Scientist: The target is a glutamate synthase central-N domain-containing protein from Rhabditida, possibly just one domain of it: MMLSYLQVLKRTTYKGWRTKVIDIVYPTQHDSKGLVPALDRICSEACAAALDGYQVIVLSDRRVCRQLVAISPLLALGAVHQCLLKQQLRMKVAFSMIIYG

The starting binder is a nanobody, numbered sequentially rather than by an antibody scheme: QVQLQESGGGLVQAGGSLRLSCAASGIAVSNNPMAWYRQTPGKQRERIAIIYRFGETDYVDSVKGRFTISRDDAKNTMYLQMNSLIPEDTAVYYCNLLRIGEDYVAQFWGRGTQVTVSS

The predicted pose of the binder on its target:
Amino acid sequence: MMLSYLQVLKRTTYKGWRTKVIDIVYPTQHDSKGLVPALDRICSEACAAALDGYQVIVLSDRRVCRQLVAISPLLALGAVHQCLLKQQLRMKVAFSMIIYG
Amino acid sequence: QVQLQESGGGLVQAGGSLRLSCAASGIAVSNNPMAWYRQTPGKQRERIAIIYRFGETDYVDSVKGRFTISRDDAKNTMYLQMNSLIPEDTAVYYCNLLRIGEDYVAQFWGRGTQVTVSS
């Protein structure tokens, strides 16, 4: 299970592959109440991407700023992985991470 | 039985506006992610706007600032307000609903509505 997360080590464009970037951030003003909706959004986004024929999902905290706080990368990856497994979509996509901290 | 019915398409001059509607039956718009896709001949259908269960929205760069997705729970309808239209927006627009169950996922599609933007 965890090994699938670690196989995607860099952002690359393979010939003919489609990549979907999912931002793992949510508004800072939502504080503790923003996490569940954000996890729901990124899981929905991942399911939609798998169904739309994307082969690579990139979880990115690149947009972190004063107004946007990041979900823990491990939590986001675990949540998306489990969601795709439950929906029988996990085998359709590979993961990559872009984490700036 | 889930059904999605688009309306509001048509011919409009560049710079003009249109509002697309997607009326849903058999499922609530407020409980599910919903999206607008568009397709031009010979190209893949692309998602241009999405509204998630808790109300967050997202857009592709080419429509940001010009298009607004929304929904009205009382009418069980999703909308796409399209402003500052350009000829490149000409396409068939499709309503989509994504139902994520415990152990399944289902997509529902409308039949599409043509939008034509003349210069």

Where does it sit?

Colleague: Mainly on the target's helical stretch from V36 to D52 and the nearby K86 to L89. The nanobody's CDR2 faces the charged part, including target D40, R41 and E45, while CDR3 covers C47, A48, L51 and Q87. Every structure and effect we discuss comes from computational prediction, not measurement.

Scientist: The first step is F54K/E56V in CDR2. Binder F54 rests on target P37 and D40, and E56 forms a salt bridge with target R41. Harmful or helpful?

Colleague: Very harmful, the prediction says. No reliable binding pose emerges. Losing an aromatic ring and a charge pair together could explain that, though we cannot divide the blame.

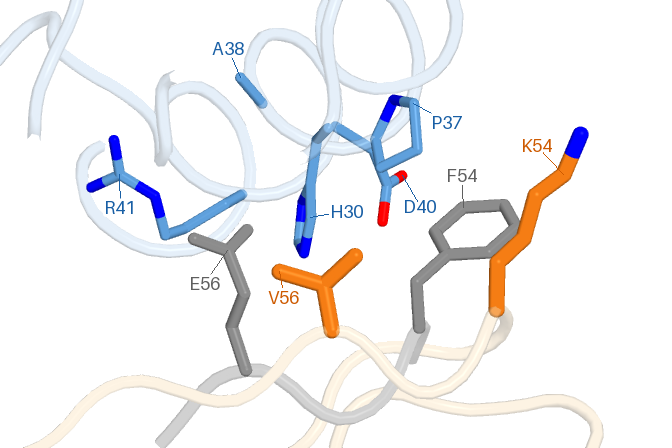
F54K/E56V near target P37, D40 and R41, with old side chains gray, new ones orange and target residues blue. Dashes in these pictures mark polar contacts in a single prediction; a bond that most other predictions lack is treated as absent in the text.

Scientist: Back on the starting design, take P33H/F54W. P33, in CDR1, only grazes target S44, and F54 lies against P37 and D40. Does this cost us binding?

Colleague: Yes, a large predicted loss, with no dependable complex. Both new side chains are bigger, so crowding is possible, as is a change in CDR1's shape without its proline.

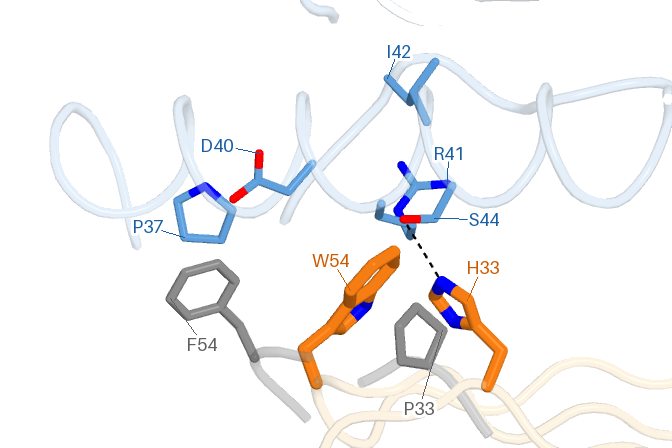
P33H/F54W beside target P37, D40, R41 and S44.

Scientist: In CDR3, I100 packs against target S44, C47 and Q87, while E102 brushes K86 and Q87. Up, down or flat for I100D/E102P?

Colleague: Sharply down in predicted binding, and the model cannot place the binder with confidence. Aspartate probably suits a packed position poorly, and proline may distort the loop.

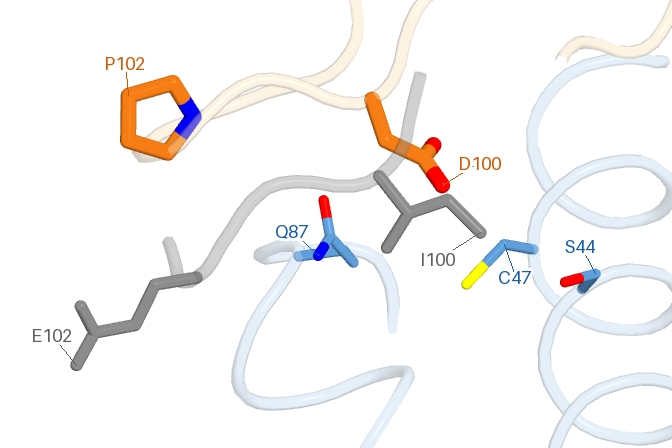
I100D/E102P with target S44, C47 and Q87.

Scientist: Y52 lies across target R41, S44 and E45, hydrogen bonding to E45, and R53 pairs with target D40. Is Y52L/R53K helpful or harmful?

Colleague: Strongly harmful, apparently: again no convincing pose is predicted. Lysine keeps the positive charge, whereas leucine loses both ring and hydroxyl. I suspect Y52L more, but this pair cannot prove it.

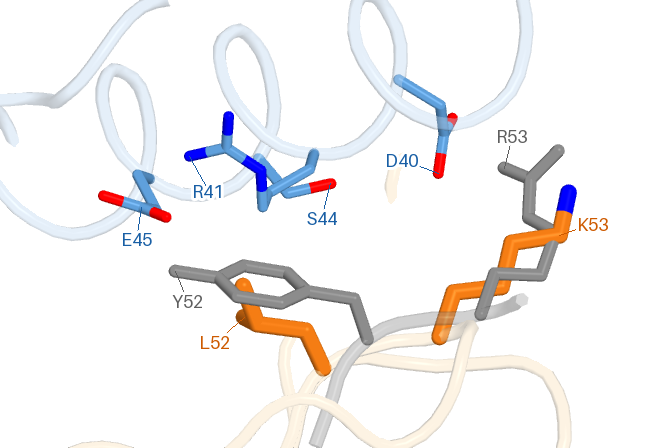
Y52L/R53K near target D40, R41, S44 and E45.

Scientist: Y52D/V105Y replaces that same tyrosine, along with a CDR3 valine that packs on target L51 and Q87 and hydrogen bonds to Q87 through its backbone. Is there a cost?

Colleague: Yes, predicted binding falls, and the pose changes. D52 on the binder has no lasting contact, while Y105 lies against target V8, T12 and S96 and makes a backbone hydrogen bond with M97. The substitutions probably unsettle the original fit, so these contacts are no bonus.

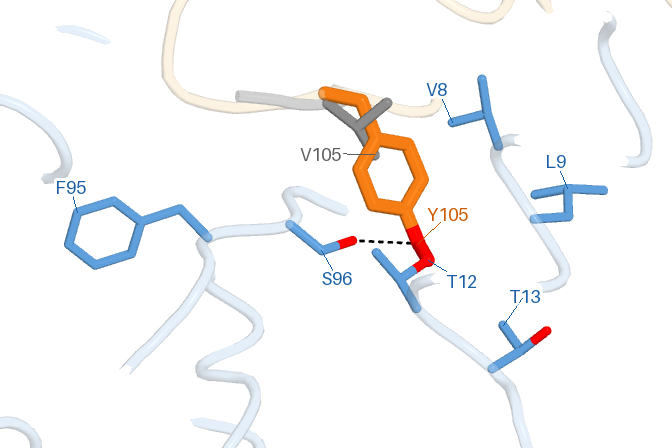
V105Y with target V8, T12, F95 and S96, the old binder superimposed on the new pose.

Scientist: G101 makes a backbone hydrogen bond to target Q87, and E102 lightly touches K86 and Q87. Which way does G101N/E102W move binding?

Colleague: It is predicted to stay flat, so we keep the starting design. N101 retains the backbone bond and W102 still only skims the target. Neither side chain seems to do much at the interface.

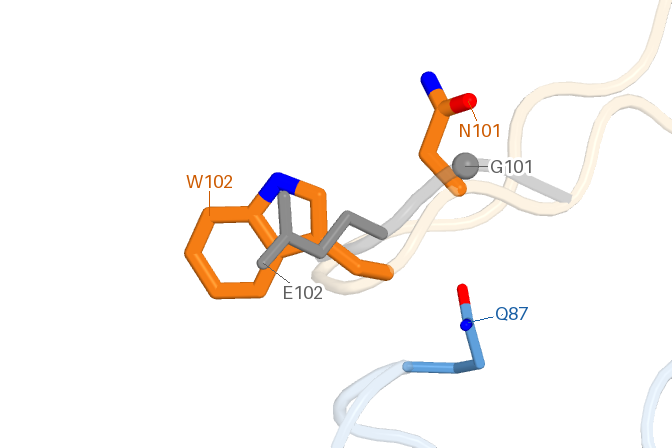
G101N/E102W beside target Q87.

Scientist: Now L98F/Y104F. L98 packs against target A48, and Y104's backbone bonds to Q87. Harmful or helpful?

Colleague: Harmful, as modelled. F98 reaches target L51 as well as A48, and F104 keeps the backbone bond, so the contacts do not explain the drop. A rigid ring at 98 may fit awkwardly, but the substitutions are not separated.

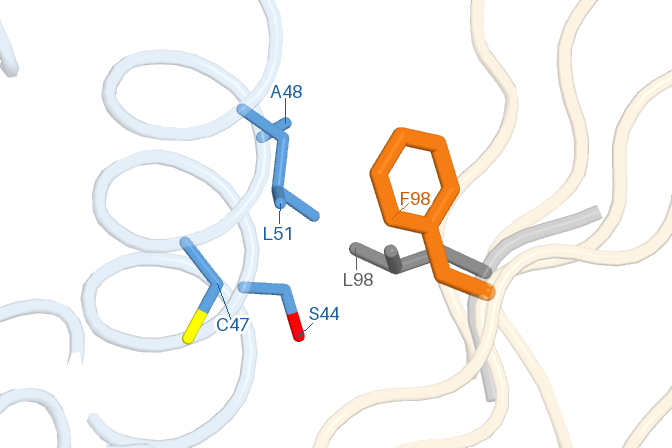
L98F with target S44, C47, A48 and L51.

Scientist: F54 covers target P37 and D40, and V105 sits against L51 and Q87. Do we lose anything with F54R/V105W?

Colleague: Yes, a great deal of predicted binding, leaving no trustworthy pose. Arginine may be a poor replacement for a ring against proline, and tryptophan may overfill valine's space.

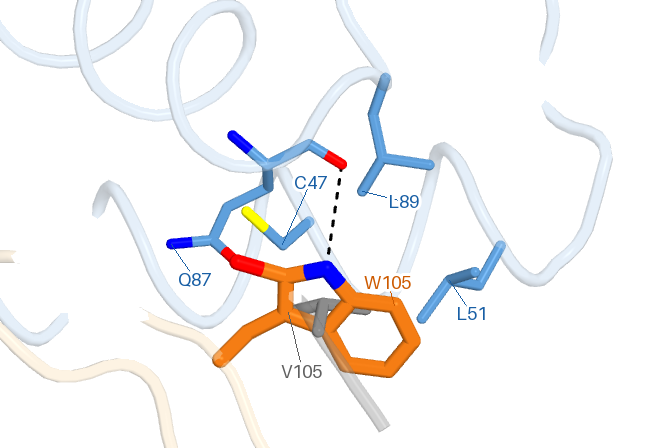
V105W among target C47, L51, Q87 and L89.

Scientist: F54Y/D58Q changes the ring on target P37 and D40, plus an aspartate close to target E45. Up, down or flat?

Colleague: Up, by prediction, and this becomes the working design. Y54 keeps the same packing, and Q58 hydrogen bonds to E45. Replacing repulsion between two acids with a hydrogen bond is an appealing explanation, although tyrosine may also contribute.

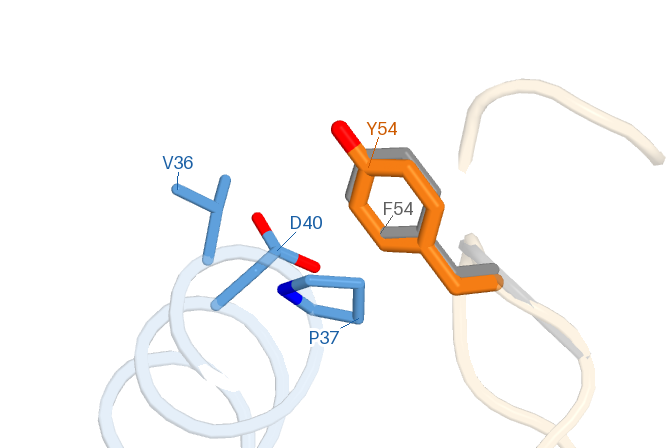
F54Y against target V36, P37 and D40.

Scientist: In that design, L98 touches target A48, and V105 packs on L51, Q87 and L89 while its backbone bonds to Q87. Does L98V/V105L help or harm?

Colleague: It is predicted to do severe harm, with no credible pose. Both positions stay hydrophobic, so shape probably matters: valine may fall short at 98, or leucine may crowd 105.

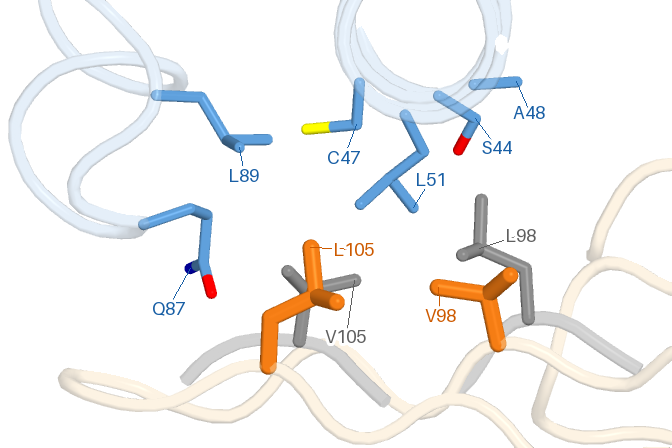
L98V/V105L near target C47, A48, L51, Q87 and L89.

Scientist: Next is Y52R/D103L. Y52 spans target R41, S44 and E45, and D103 grazes K86 and Q87. Does binding suffer?

Colleague: Yes, predicted binding weakens, and the nanobody docks differently. R52 holds no consistent contact, and L103 merely brushes target H81, R90 and F95. Leucine, aspartate and arginine at 52 all accompany losses, suggesting the ring helps seat CDR2, though each comes with another substitution.

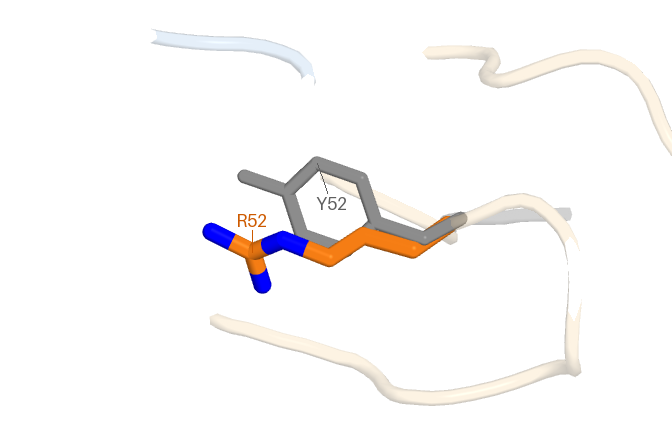
Y52R with the old binder superimposed on the new pose and no target residue near enough to draw.

Scientist: R53 packs against target D40 and forms a salt bridge with it, while Y104's backbone bonds to Q87. Up, down or flat for R53Y/Y104S?

Colleague: Far down in the prediction, without a reliable complex. Tyrosine removes a positive charge beside an acid, and serine may deprive CDR3 of a ring that supports its shape. Either could be responsible.

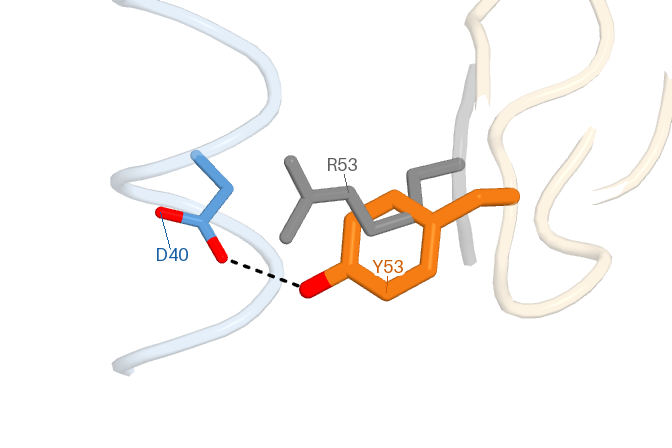
R53Y beside target D40.

Scientist: G101N/Y104W changes two residues whose backbones bond to target Q87. Harmful or helpful?

Colleague: Neither, according to the model, so the working design stays. Both bonds survive, as we might expect of contacts made by the main chain. Position 104 appears to accept another large aromatic residue.

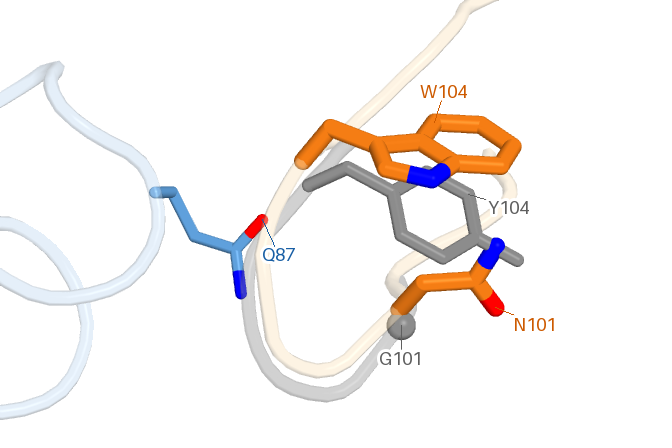
G101N/Y104W around target Q87.

Scientist: What about R53K/A106T? R53 pairs with target D40, and A106 in CDR3 has no persistent target contact. Any cost?

Colleague: No, predicted binding improves, and both substitutions enter the working design. K53 packs on D40 without the salt bridge, and T106 makes no regular contact, so the gain has no obvious source. It does suggest that the bridge is dispensable and that Y52L was the trouble in Y52L/R53K.

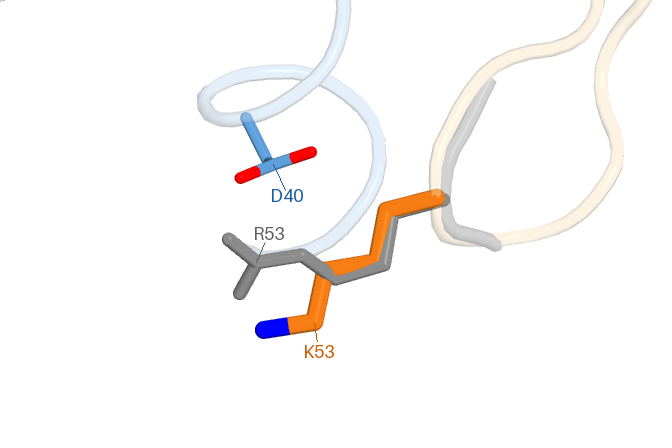
R53K next to target D40.

Scientist: N31 in CDR1 has no stable target contact, and E102 skims K86 and Q87. Where does N31E/E102D take binding?

Colleague: The prediction is flat, and neither is kept. E31 stays out of contact and D102 touches just as lightly, consistent with both positions being peripheral.

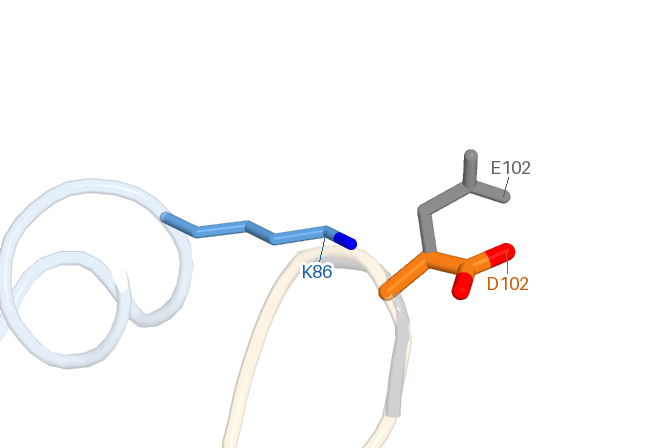
E102D near target K86.

Scientist: Y54 rests on target P37 and D40, and L98 on A48. Is Y54S/L98M harmful or helpful?

Colleague: Harmful, the model suggests. M98 spreads over target S44, C47 and A48, but S54 only grazes P37, and binder K53 loses its packing on D40. Removing the ring probably loosens CDR2, outweighing whatever methionine adds.

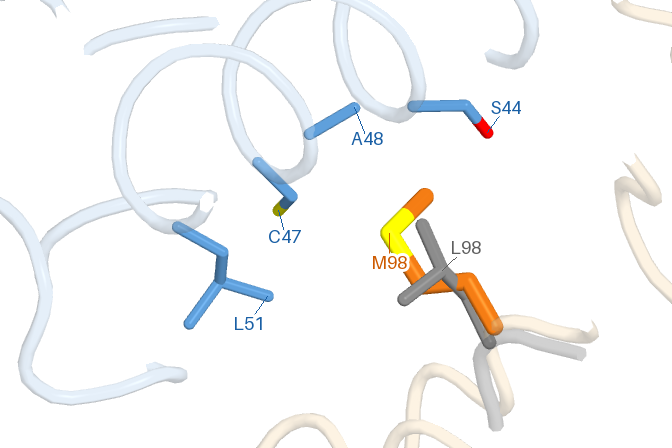
L98M with target S44, C47, A48 and L51.

Scientist: L98M/E102D again replaces the leucine on target A48, now with the glutamate that brushes K86 and Q87. Does it cost us anything?

Colleague: No, it gains predicted binding and becomes the working design. M98 packs against target S44, C47, A48 and L51, while D102 remains marginal. Since E102D made little difference alongside N31E, methionine is the likelier cause. Its flexible, unbranched chain may follow the helix better than leucine, valine or phenylalanine. That also points to Y54S for the previous loss.

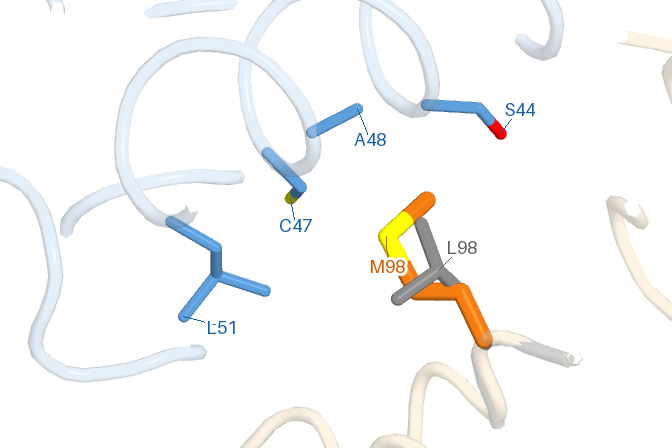
L98M against target S44, C47, A48 and L51.

Scientist: E56 packs on target R41 and forms a salt bridge with it, and M98 covers S44, C47, A48 and L51. Up, down or flat for E56N/M98L?

Colleague: Steeply down, as computed. N56 only brushes target P37 and R41, L98 is back to packing on A48 alone, and binder Y37 loses its packing against target D52. Leucine serves adequately in earlier working designs, so the size of the fall suggests the lost salt bridge matters too.

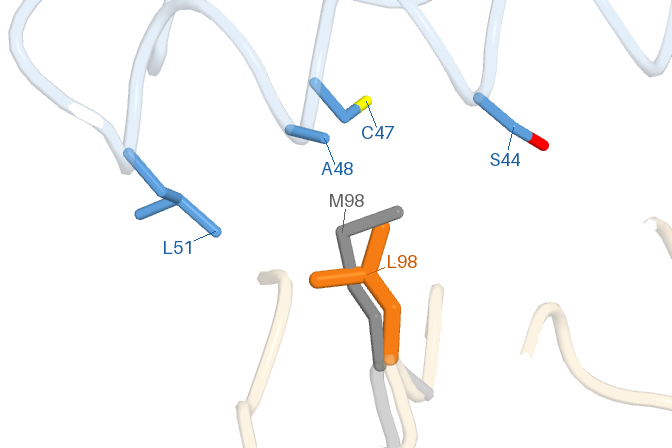
M98L beside target S44, C47, A48 and L51.

Scientist: Which design comes out best overall?

Colleague: The one carrying R53K/F54Y/D58Q/L98M/E102D/A106T. It has a confidently modelled interface and far better predicted binding than the start. Its sequence is: QVQLQESGGGLVQAGGSLRLSCAASGIAVSNNPMAWYRQTPGKQRERIAIIYKYGETQYVDSVKGRFTISRDDAKNTMYLQMNSLIPEDTAVYYCNLMRIGDDYVTQFWGRGTQVTVSS

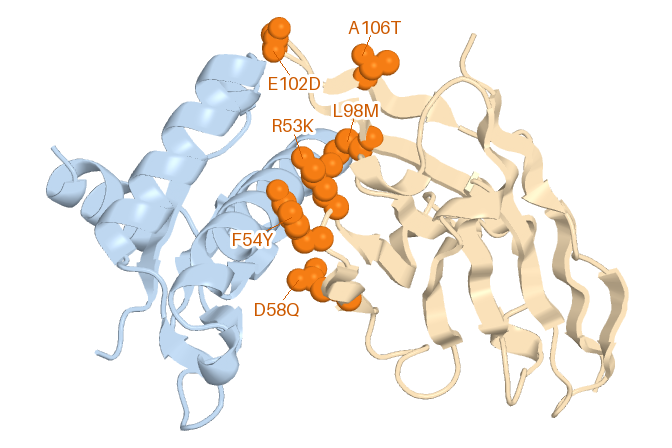
The whole final complex, with the target pale blue, the binder pale orange and side chains that differ from the start as orange spheres.

Scientist: So what does this target want from a binder?

Colleague: In CDR2, the predictions favor tyrosine at 52 across target R41, S44 and E45, and tyrosine or phenylalanine at 54 on P37 and D40. They favor glutamate at 56 to pair with R41, and neutral glutamine at 58 facing E45. Lysine or arginine is accepted at 53.

In CDR3, they favor closely fitted hydrophobic side chains: methionine at 98 along the helix, isoleucine at 100 and valine at 105 against target L51 and Q87. The backbone at 101, 104 and 105 holds Q87, with some side-chain freedom at 101, 102 and, among aromatics, 104. Framework Y37 and R47 add a hydrogen bond and a salt bridge to target D52.

They argue against losing the rings at 52 and 54, removing the acid at 56, putting charge at 100 or enlarging 105. Because the substitutions all come in pairs, each single-position preference remains an inference.